User: The target is a bacterial response regulator.

Target sequence: MHNPEKKILAVVADLFFSVKIAETAKKAGIALEFVTNGEAVMGKAKDGPCLIIFDLNFDAVEPLRLLRELKADTETRDISLLGYLSHVQADLKREAEATGCDAVMARSAFSMNLPQILKRHAGIP

Starting binder sequence: SKELIRRLIAGLYEAFARKNGEEEARRAAELLEEVAERFGEVDEDLDRYFMEVLEAADAGDAERGEELIRRQLAAN

Predicted starting complex, target first:
Amino acid sequence: MHNPEKKILAVVADLFFSVKIAETAKKAGIALEFVTNGEAVMGKAKDGPCLIIFDLNFDAVEPLRLLRELKADTETRDISLLGYLSHVQADLKREAEATGCDAVMARSAFSMNLPQILKRHAGIP
Amino acid sequence: SKELIRRLIAGLYEAFARKNGEEEARRAAELLEEVAERFGEVDEDLDRYFMEVLEAADAGDAERGEELIRRQLAAN
Repeated sequence: MHNPEKKILAVVADLFFSVKIAETAKKAGIALEFVTNGEAVMGKAKDGPCLIIFDLNFDAVEPLRLLRELKADTETRDISLLGYLSHVQADLKREAEATGCDAVMARSAFSMNLPQILKRHAGIP
Repeated sequence: SKELIRRLIAGLYEAFARKNGEEEARRAAELLEEVAERFGEVDEDLDRYFMEVLEAADAGDAERGEELIRRQLAAN
């Protein structure tokens, strides 16, 4: 099985980060879609994105609940899940990791490494 | 590009308004418009600076956020 075109979903509504993520994906030629309706996340995840990025402070979508649903569903449980949060939110970080998030990063680290994160998951050198 | 910088600054405005109140956001907006006029590209230094401003705004520390902006303007 070959997947030559990989897509990333971003469950992010914050304007600063949405602009940054969109521009980085555009420069790298990576297909990326923002999802700001929590009810839409599961349906779009079944299209097989290579990565789903969560702003773990996007409370309206209930990110931890979505993480649990994604890991429970056989169609989506193998998708890489990355969350970012404030560096002071140690309890939320532990909970997201326990829920199955594959990587949880401080916002500054996520921002600094954003091009490498997108390229690695999309299979671009 | 100046459009990218303007869009990022709009995100900073939103962070100030959300955590610091309308008066603080207006003061920051005036300073950030001056930043928008001076820069044409987002390089590593400007990116780091924007992240520092964002963190201050999100913490509700408008005074620190404004100081960071004034410092950037003074450096140019």

Expert: All structures and binding effects discussed here are computed predictions, not measurements.

User: The first design changes the binder's R to H at position 7 and L to I at position 12. In helix 1, R7 lies against the target's V19, and L12 against its F16. Does this make a weaker binder?

Expert: Yes, it is predicted to be weaker, so the starting design remains the incumbent. H7 and I12 keep the same partners. Their shapes may fit less well, but the contacts don't show which substitution is responsible.

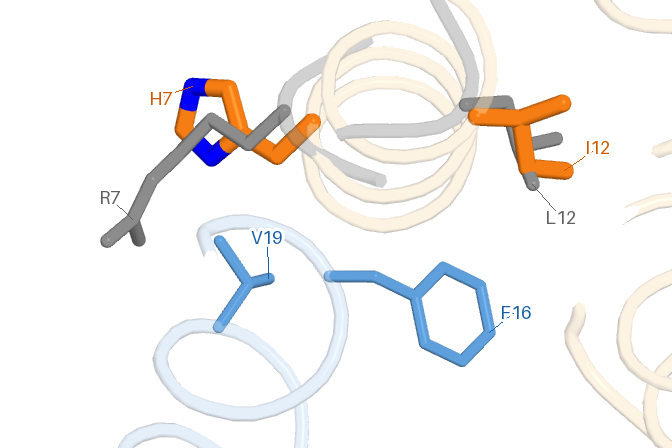
R to H at position 7 and L to I at position 12 near the target's F16 and V19, with old side chains gray, new ones orange and target residues blue. These views use one predicted model apiece and draw its polar contacts as dashes; the text follows the consensus of the predictions, so the two can differ.

User: Next are L to V at position 4 and L to I at position 54. L4 touches the target's E23, and L54, in helix 3, meets its F16 and F17. What's the effect on binding?

Expert: Neutral, as modelled, and the incumbent stays. V4 still reaches E23 and I54 keeps F16, although I54 loses F17 and the binder's L8 loses the target's K20. Both side chains remain hydrophobic, which may be enough.

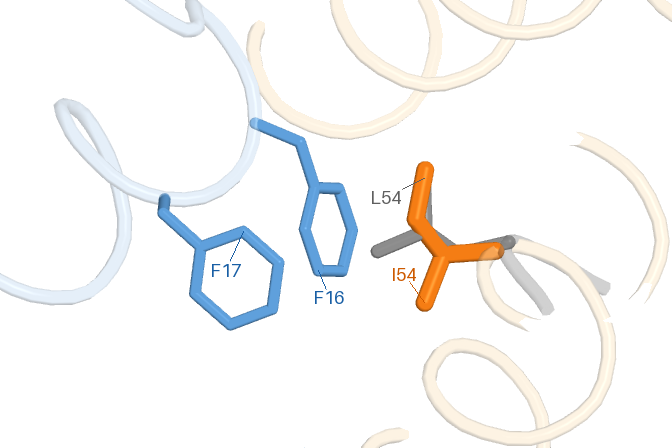
L to I at position 54, with the target's F16 and F17.

User: Could G to T at position 11, with D to Y at position 47, give a tighter hold? G11 only grazes the target's L15 and F16, while D47 in helix 3 forms a salt bridge with its K20.

Expert: No, the predicted hold is far looser, and the design is dropped. No reliable binding arrangement emerges. Threonine may crowd a close approach, and tyrosine lacks the charge to pair with K20, so either could contribute.

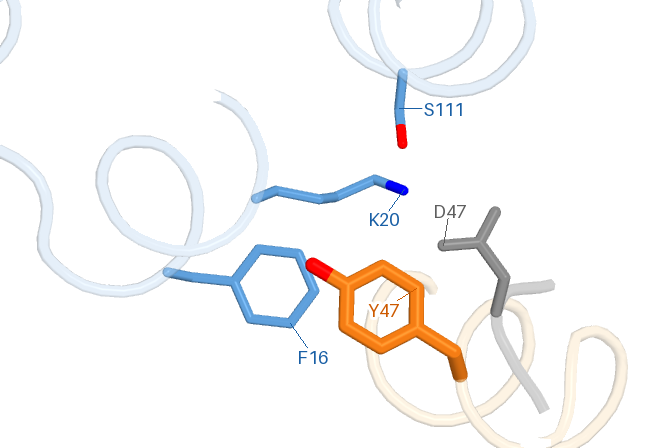
D to Y at position 47, overlaid on the earlier pose, with the target's F16, K20 and S111.

User: Take E to L at position 14 and E to D at position 55. The binder's E14 rests on the target's L15, and E55 hardly reaches its R107. Do these weaken binding?

Expert: Yes, predicted binding is weaker, and neither is kept. L14 still rests on L15, and D55 forms a salt bridge with R107. Both pairings look chemically reasonable, so the contacts leave the loss unexplained.

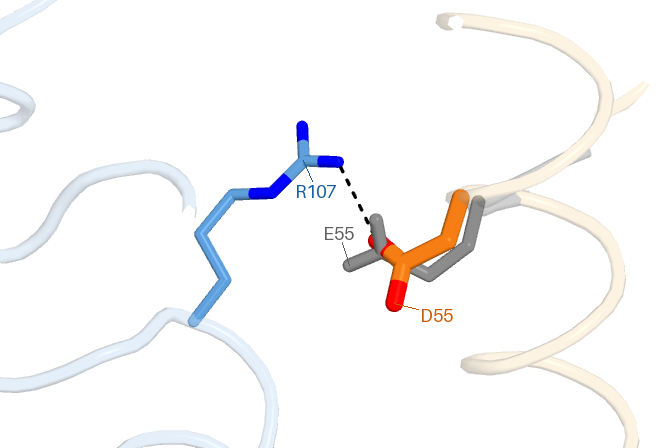
E to D at position 55, with the target's R107.

User: What does G to F at position 11 do alone, where the glycine skims the target's L15 and F16?

Expert: Negative, and strongly so in the prediction, which leaves the incumbent in place. The binder has no dependable pose. Glycine's lack of a side chain probably lets helix 1 lie close to these hydrophobic residues, with no room for a ring.

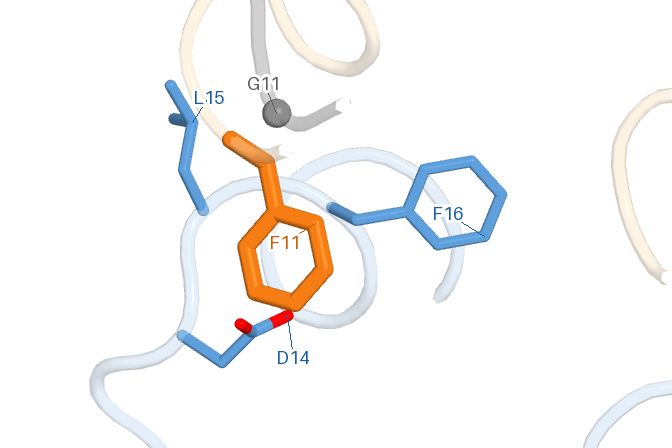
G to F at position 11, overlaid on the earlier pose, with the target's D14, L15 and F16.

User: Could D to M at position 47, replacing the salt bridge partner of the target's K20, tighten the hold?

Expert: No, the computed hold is much looser, so D47 stays. The binder shifts, and M47 lies against the target's F16 and V19. Binder residues R7 and L8 trade V19 for L15, and V42 takes over the target's E23 from L4. The charge pair with K20 may be what keeps the helices in position.

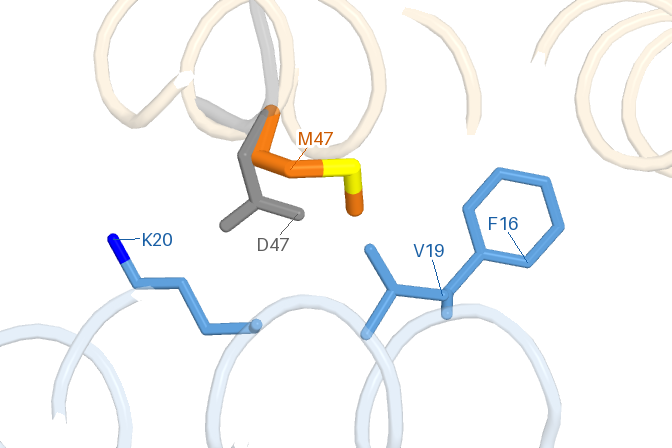
D to M at position 47, with the old binder overlaid on the new pose and the target's F16, V19 and K20.

User: Now R to F at position 7 and E to N at position 55. R7 leans on the target's V19, and E55 is at the fringe of its R107. Is this binder weaker?

Expert: Yes, weaker by prediction, and it is set aside. F7 stays on V19 and N55 hydrogen bonds to R107, but the binder's L8 loses the target's K20. Rings may suit position 7 less than arginine's flexible chain, though neither ring is tested alone.

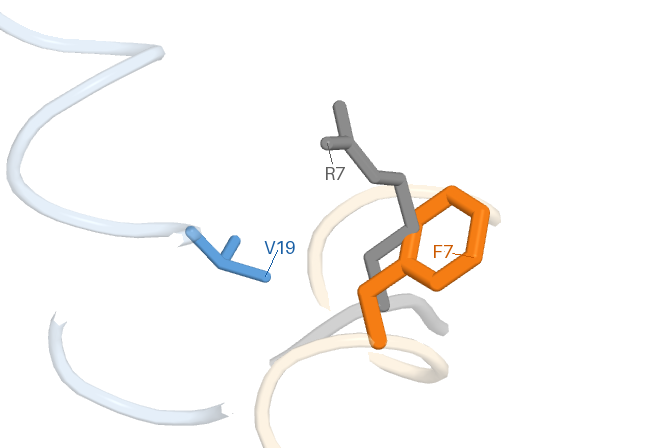
R to F at position 7, with the target's V19.

User: What's the effect of D to K at position 47, opposite the aspartate's salt bridge partner, the target's K20?

Expert: Negative, by a wide predicted margin, so the incumbent stands. No trustworthy pose is found. Lysine would put a positive charge beside K20, and since neutral methionine also fares badly, losing the acid is the likely common cause.

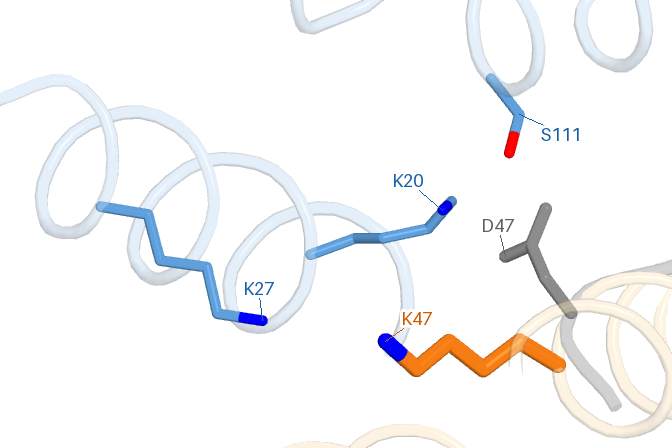
D to K at position 47, overlaid on the earlier pose, with the target's K20, K27 and S111.

User: Could R to V at position 7 and G to L at position 11 strengthen the grip? R7 contacts the target's V19, and G11 just brushes its L15 and F16.

Expert: No, the expected grip is far looser, and both are discarded. The model cannot place the binder with confidence. Valine's share is unknown, but the result fits the idea that position 11 has little room for a side chain.

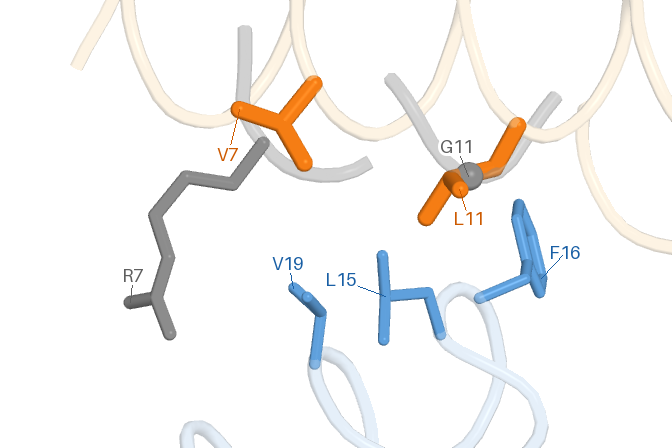
G to L at position 11 and R to V at position 7, with the target's L15, F16 and V19.

User: Consider M to I at position 51 and R to E at position 71. M51 in helix 3 touches the target's F16, F17, R107 and S111, while R71 in helix 4 has no lasting target contact. Do these make a weaker binder?

Expert: No, a stronger one is predicted, and it becomes the incumbent with both substitutions. I51 keeps F16, F17 and S111 and exchanges R107 for S108. The binder's E55 now touches and hydrogen bonds to the target's S86, while E71 stays off the interface. The compact, branched isoleucine may seat helix 3 better, but this pair cannot establish that.

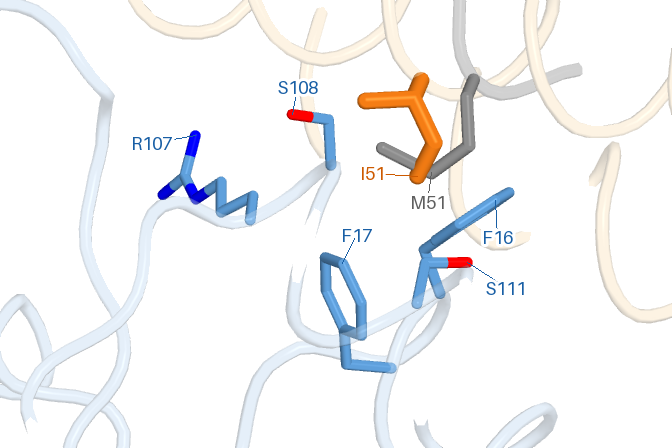
M to I at position 51, with the target's F16, F17, R107, S108 and S111.

User: Next come L to F at position 4 and D to Y at position 47. L4 meets the target's E23, and D47 now hydrogen bonds to its S111 as well as pairing with K20. The effect?

Expert: Negative, with a large predicted loss, so neither carries forward. F4 spreads over the target's V19, K20 and E23, and Y47 lies against F16, K20 and S111. The salt bridge and hydrogen bond disappear, the binder's L8 loses K20, and I51 loses F17 and S111. Added aromatic packing apparently cannot replace the aspartate's polar interactions.

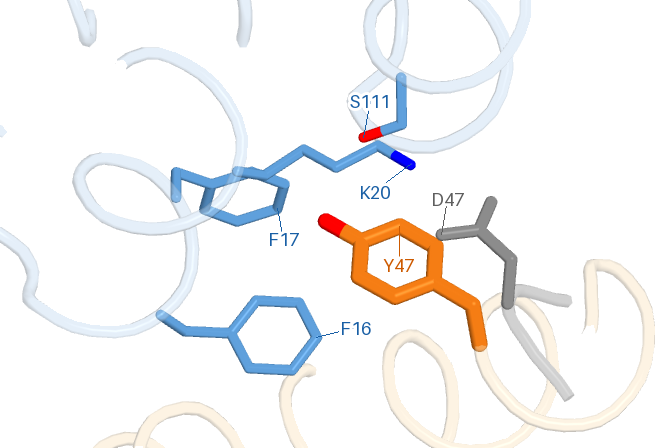
D to Y at position 47, with the target's F16, F17, K20 and S111.

User: Could E to D at position 55 alone give a tighter hold? E55 currently hydrogen bonds to the target's S86 and forms a salt bridge with its R107.

Expert: No, the modelled hold stays similar, and E55 remains. The shorter D55 keeps the salt bridge and gives up S86, which suggests that the serine contact adds little.

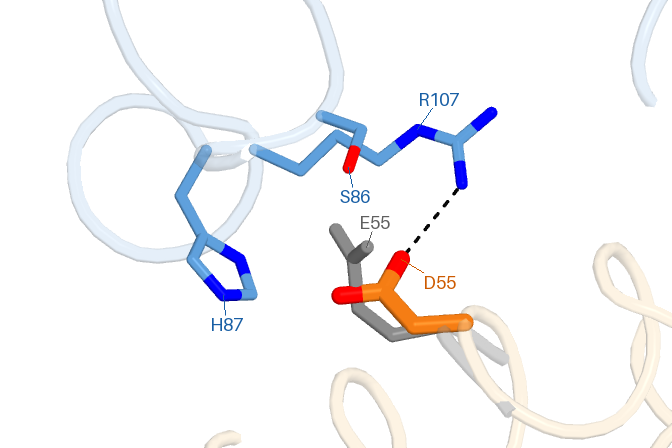
E to D at position 55, with the target's S86, H87 and R107.

User: Does L to Y at position 54, where the leucine sits on the target's F16 and F17, weaken the binder?

Expert: No, it is predicted to strengthen it, and this design is the new incumbent. Y54 keeps both phenylalanines, extends to the target's D14 and R107, and hydrogen bonds to D14. The binder's E55 leaves S86 and settles against R107. The ring probably covers surface that leucine and isoleucine cannot reach.

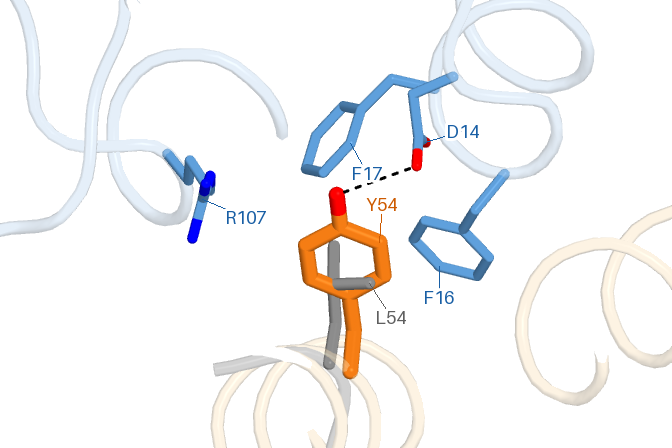
L to Y at position 54, with the target's D14, F16, F17 and R107.

User: What about L to W at position 12 with D to Y at position 47? L12 touches the target's F16, and D47 pairs with its K20.

Expert: Negative, and heavily so as computed, so the incumbent is unchanged. There is no convincing pose. Removing the acid at position 47 could explain that by itself, so little can be concluded about tryptophan.

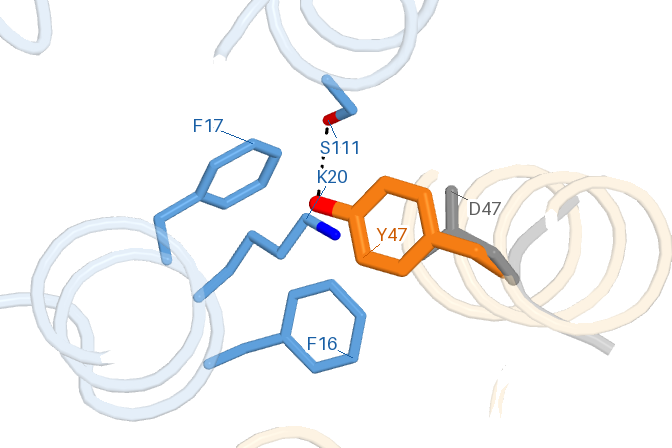
D to Y at position 47, with the target's F16, F17, K20 and S111.

User: Could Y to F at position 54 and E to R at position 71 tighten the hold? Y54 touches the target's D14, F16, F17 and R107 and hydrogen bonds to D14, while E71 has no regular partner there.

Expert: No, the predicted hold is about the same, so Y54 and E71 stay. F54 keeps the same neighbors without the hydrogen bond, and R71 makes no stable contact. Unless the effects cancel, the ring matters more than its hydroxyl and the charge at position 71 matters little. That points indirectly to I51 as the source of the earlier gain.

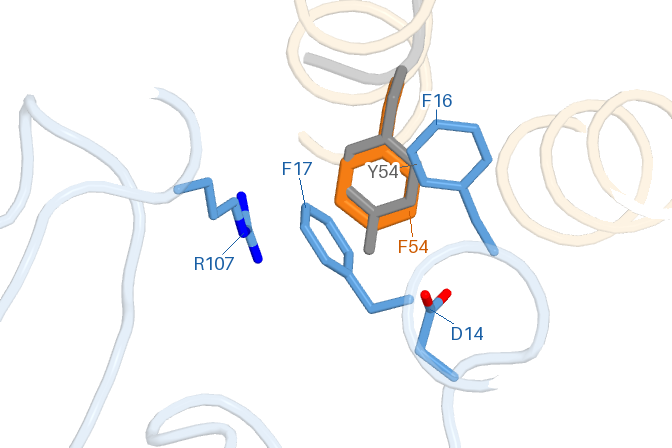
Y to F at position 54, with the target's D14, F16, F17 and R107.

User: Now E to Y at position 55 and D to S at position 58. Both of these helix 3 acids form salt bridges with the target's R107. Does binding weaken?

Expert: Yes, it is expected to weaken, and both acids are retained. Y55 touches the target's S108, while S58 has no consistent contact. The binder's I51 also loses F17 and S108, and L8 loses K20. Leaving R107 without an acidic partner is a plausible cause, though the two positions cannot be separated.

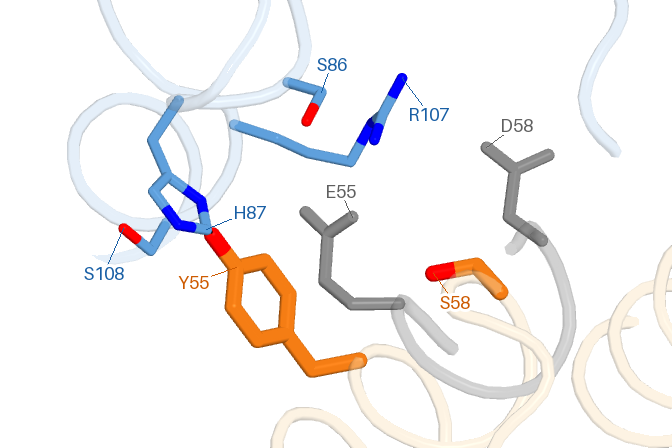
E to Y at position 55 and D to S at position 58, with the target's S86, H87, R107 and S108.

User: How do L to R at position 12 and E to D at position 55 affect binding? L12 lies against the target's F16, and E55 touches and pairs with its R107.

Expert: Negative, with a steep predicted drop, and the design is passed over. Its placement on the target is uncertain. Since D55 alone is neutral in an earlier design, suspicion falls on R12, which would bring a long, charged side chain to a hydrophobic contact.

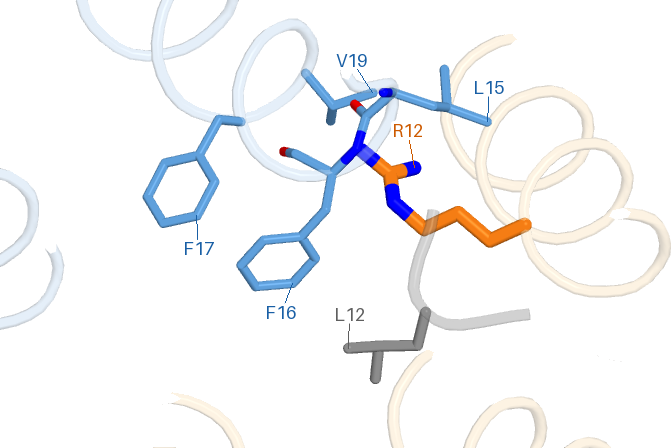
L to R at position 12, overlaid on the earlier pose, with the target's L15, F16, F17 and V19.

User: Could E to I at position 14 and R to K at position 18 improve the hold? In helix 1, E14 touches the target's L15, and R18 forms a salt bridge with its D14.

Expert: No, the computed hold is similar, and the incumbent stays. I14 remains on L15, while K18 makes no lasting contact. The salt bridge may be dispensable, or isoleucine may make up for its loss.

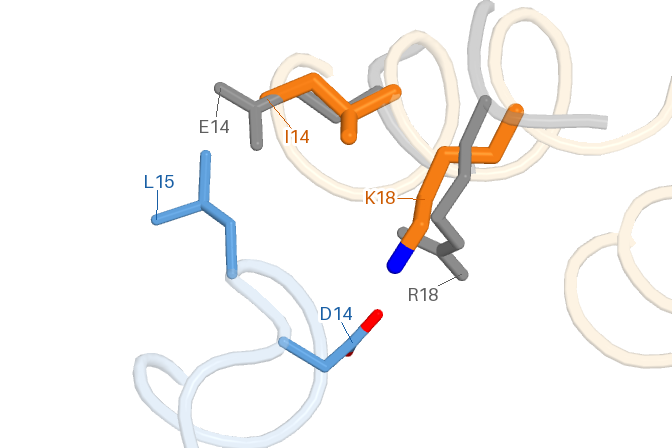
E to I at position 14 and R to K at position 18, with the target's D14 and L15.

User: Take Y to L at position 49 and E to D at position 55. Y49 in helix 3 has no persistent target contact, and E55 lies against the target's R107 in a salt bridge. Do they make a weaker binder?

Expert: No, the prediction is a stronger one, and it becomes the incumbent with both substitutions. D55 keeps the salt bridge, and L49 stays off the interface, so the contacts don't explain the gain. Leucine might improve the binder's own packing, or aspartate might fit better now that Y54 is present.

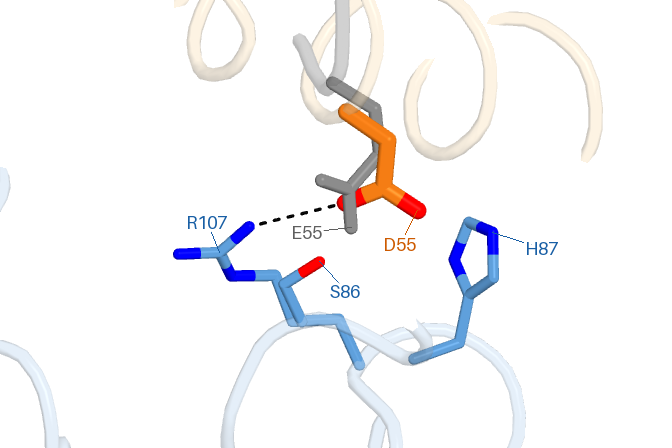
E to D at position 55, with the target's S86, H87 and R107.

User: Which design is best overall?

Expert: That last one, which has a confidently modelled interface and is predicted to bind far better than the start. It carries Y to L at position 49, M to I at position 51, L to Y at position 54, E to D at position 55 and R to E at position 71.

Final binder sequence: SKELIRRLIAGLYEAFARKNGEEEARRAAELLEEVAERFGEVDEDLDRLFIEVYDAADAGDAERGEELIREQLAAN

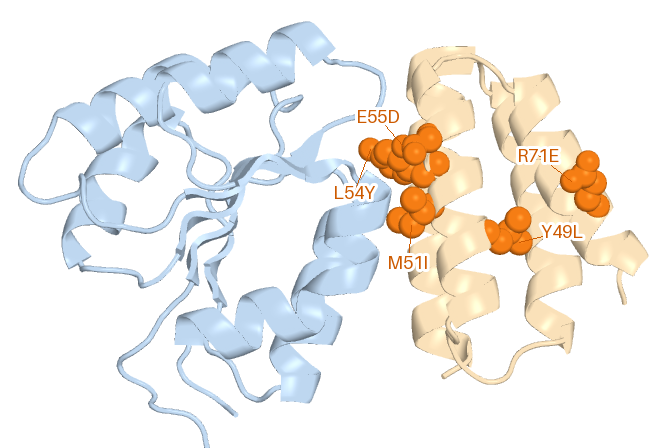
The whole final complex, with the target pale blue, the binder pale orange and side chains that differ from the start as orange spheres.

User: What does this target want from a binder?

Expert: The predictions favor hydrophobic cover for the target's F16 and F17, flanked by acids for its K20 and R107. Binder residues L8, L12, F50, I51 and Y54 surround F16, with I51 and Y54 also covering F17. An aromatic ring is favored at position 54, and isoleucine probably at 51.

On the binder's helix 3, the predictions favor aspartate at position 47 for K20, and acids at 55 and 58 for R107. On helix 1, they favor glycine at 11 and, less certainly, arginine at 7, while positions 4, 14 and 18 tolerate some substitutions.

The clearest things to avoid are losing the acid at position 47 and adding bulk at 11. A positive charge at 12, or removing both acidic partners of R107, also appears to weaken predicted binding.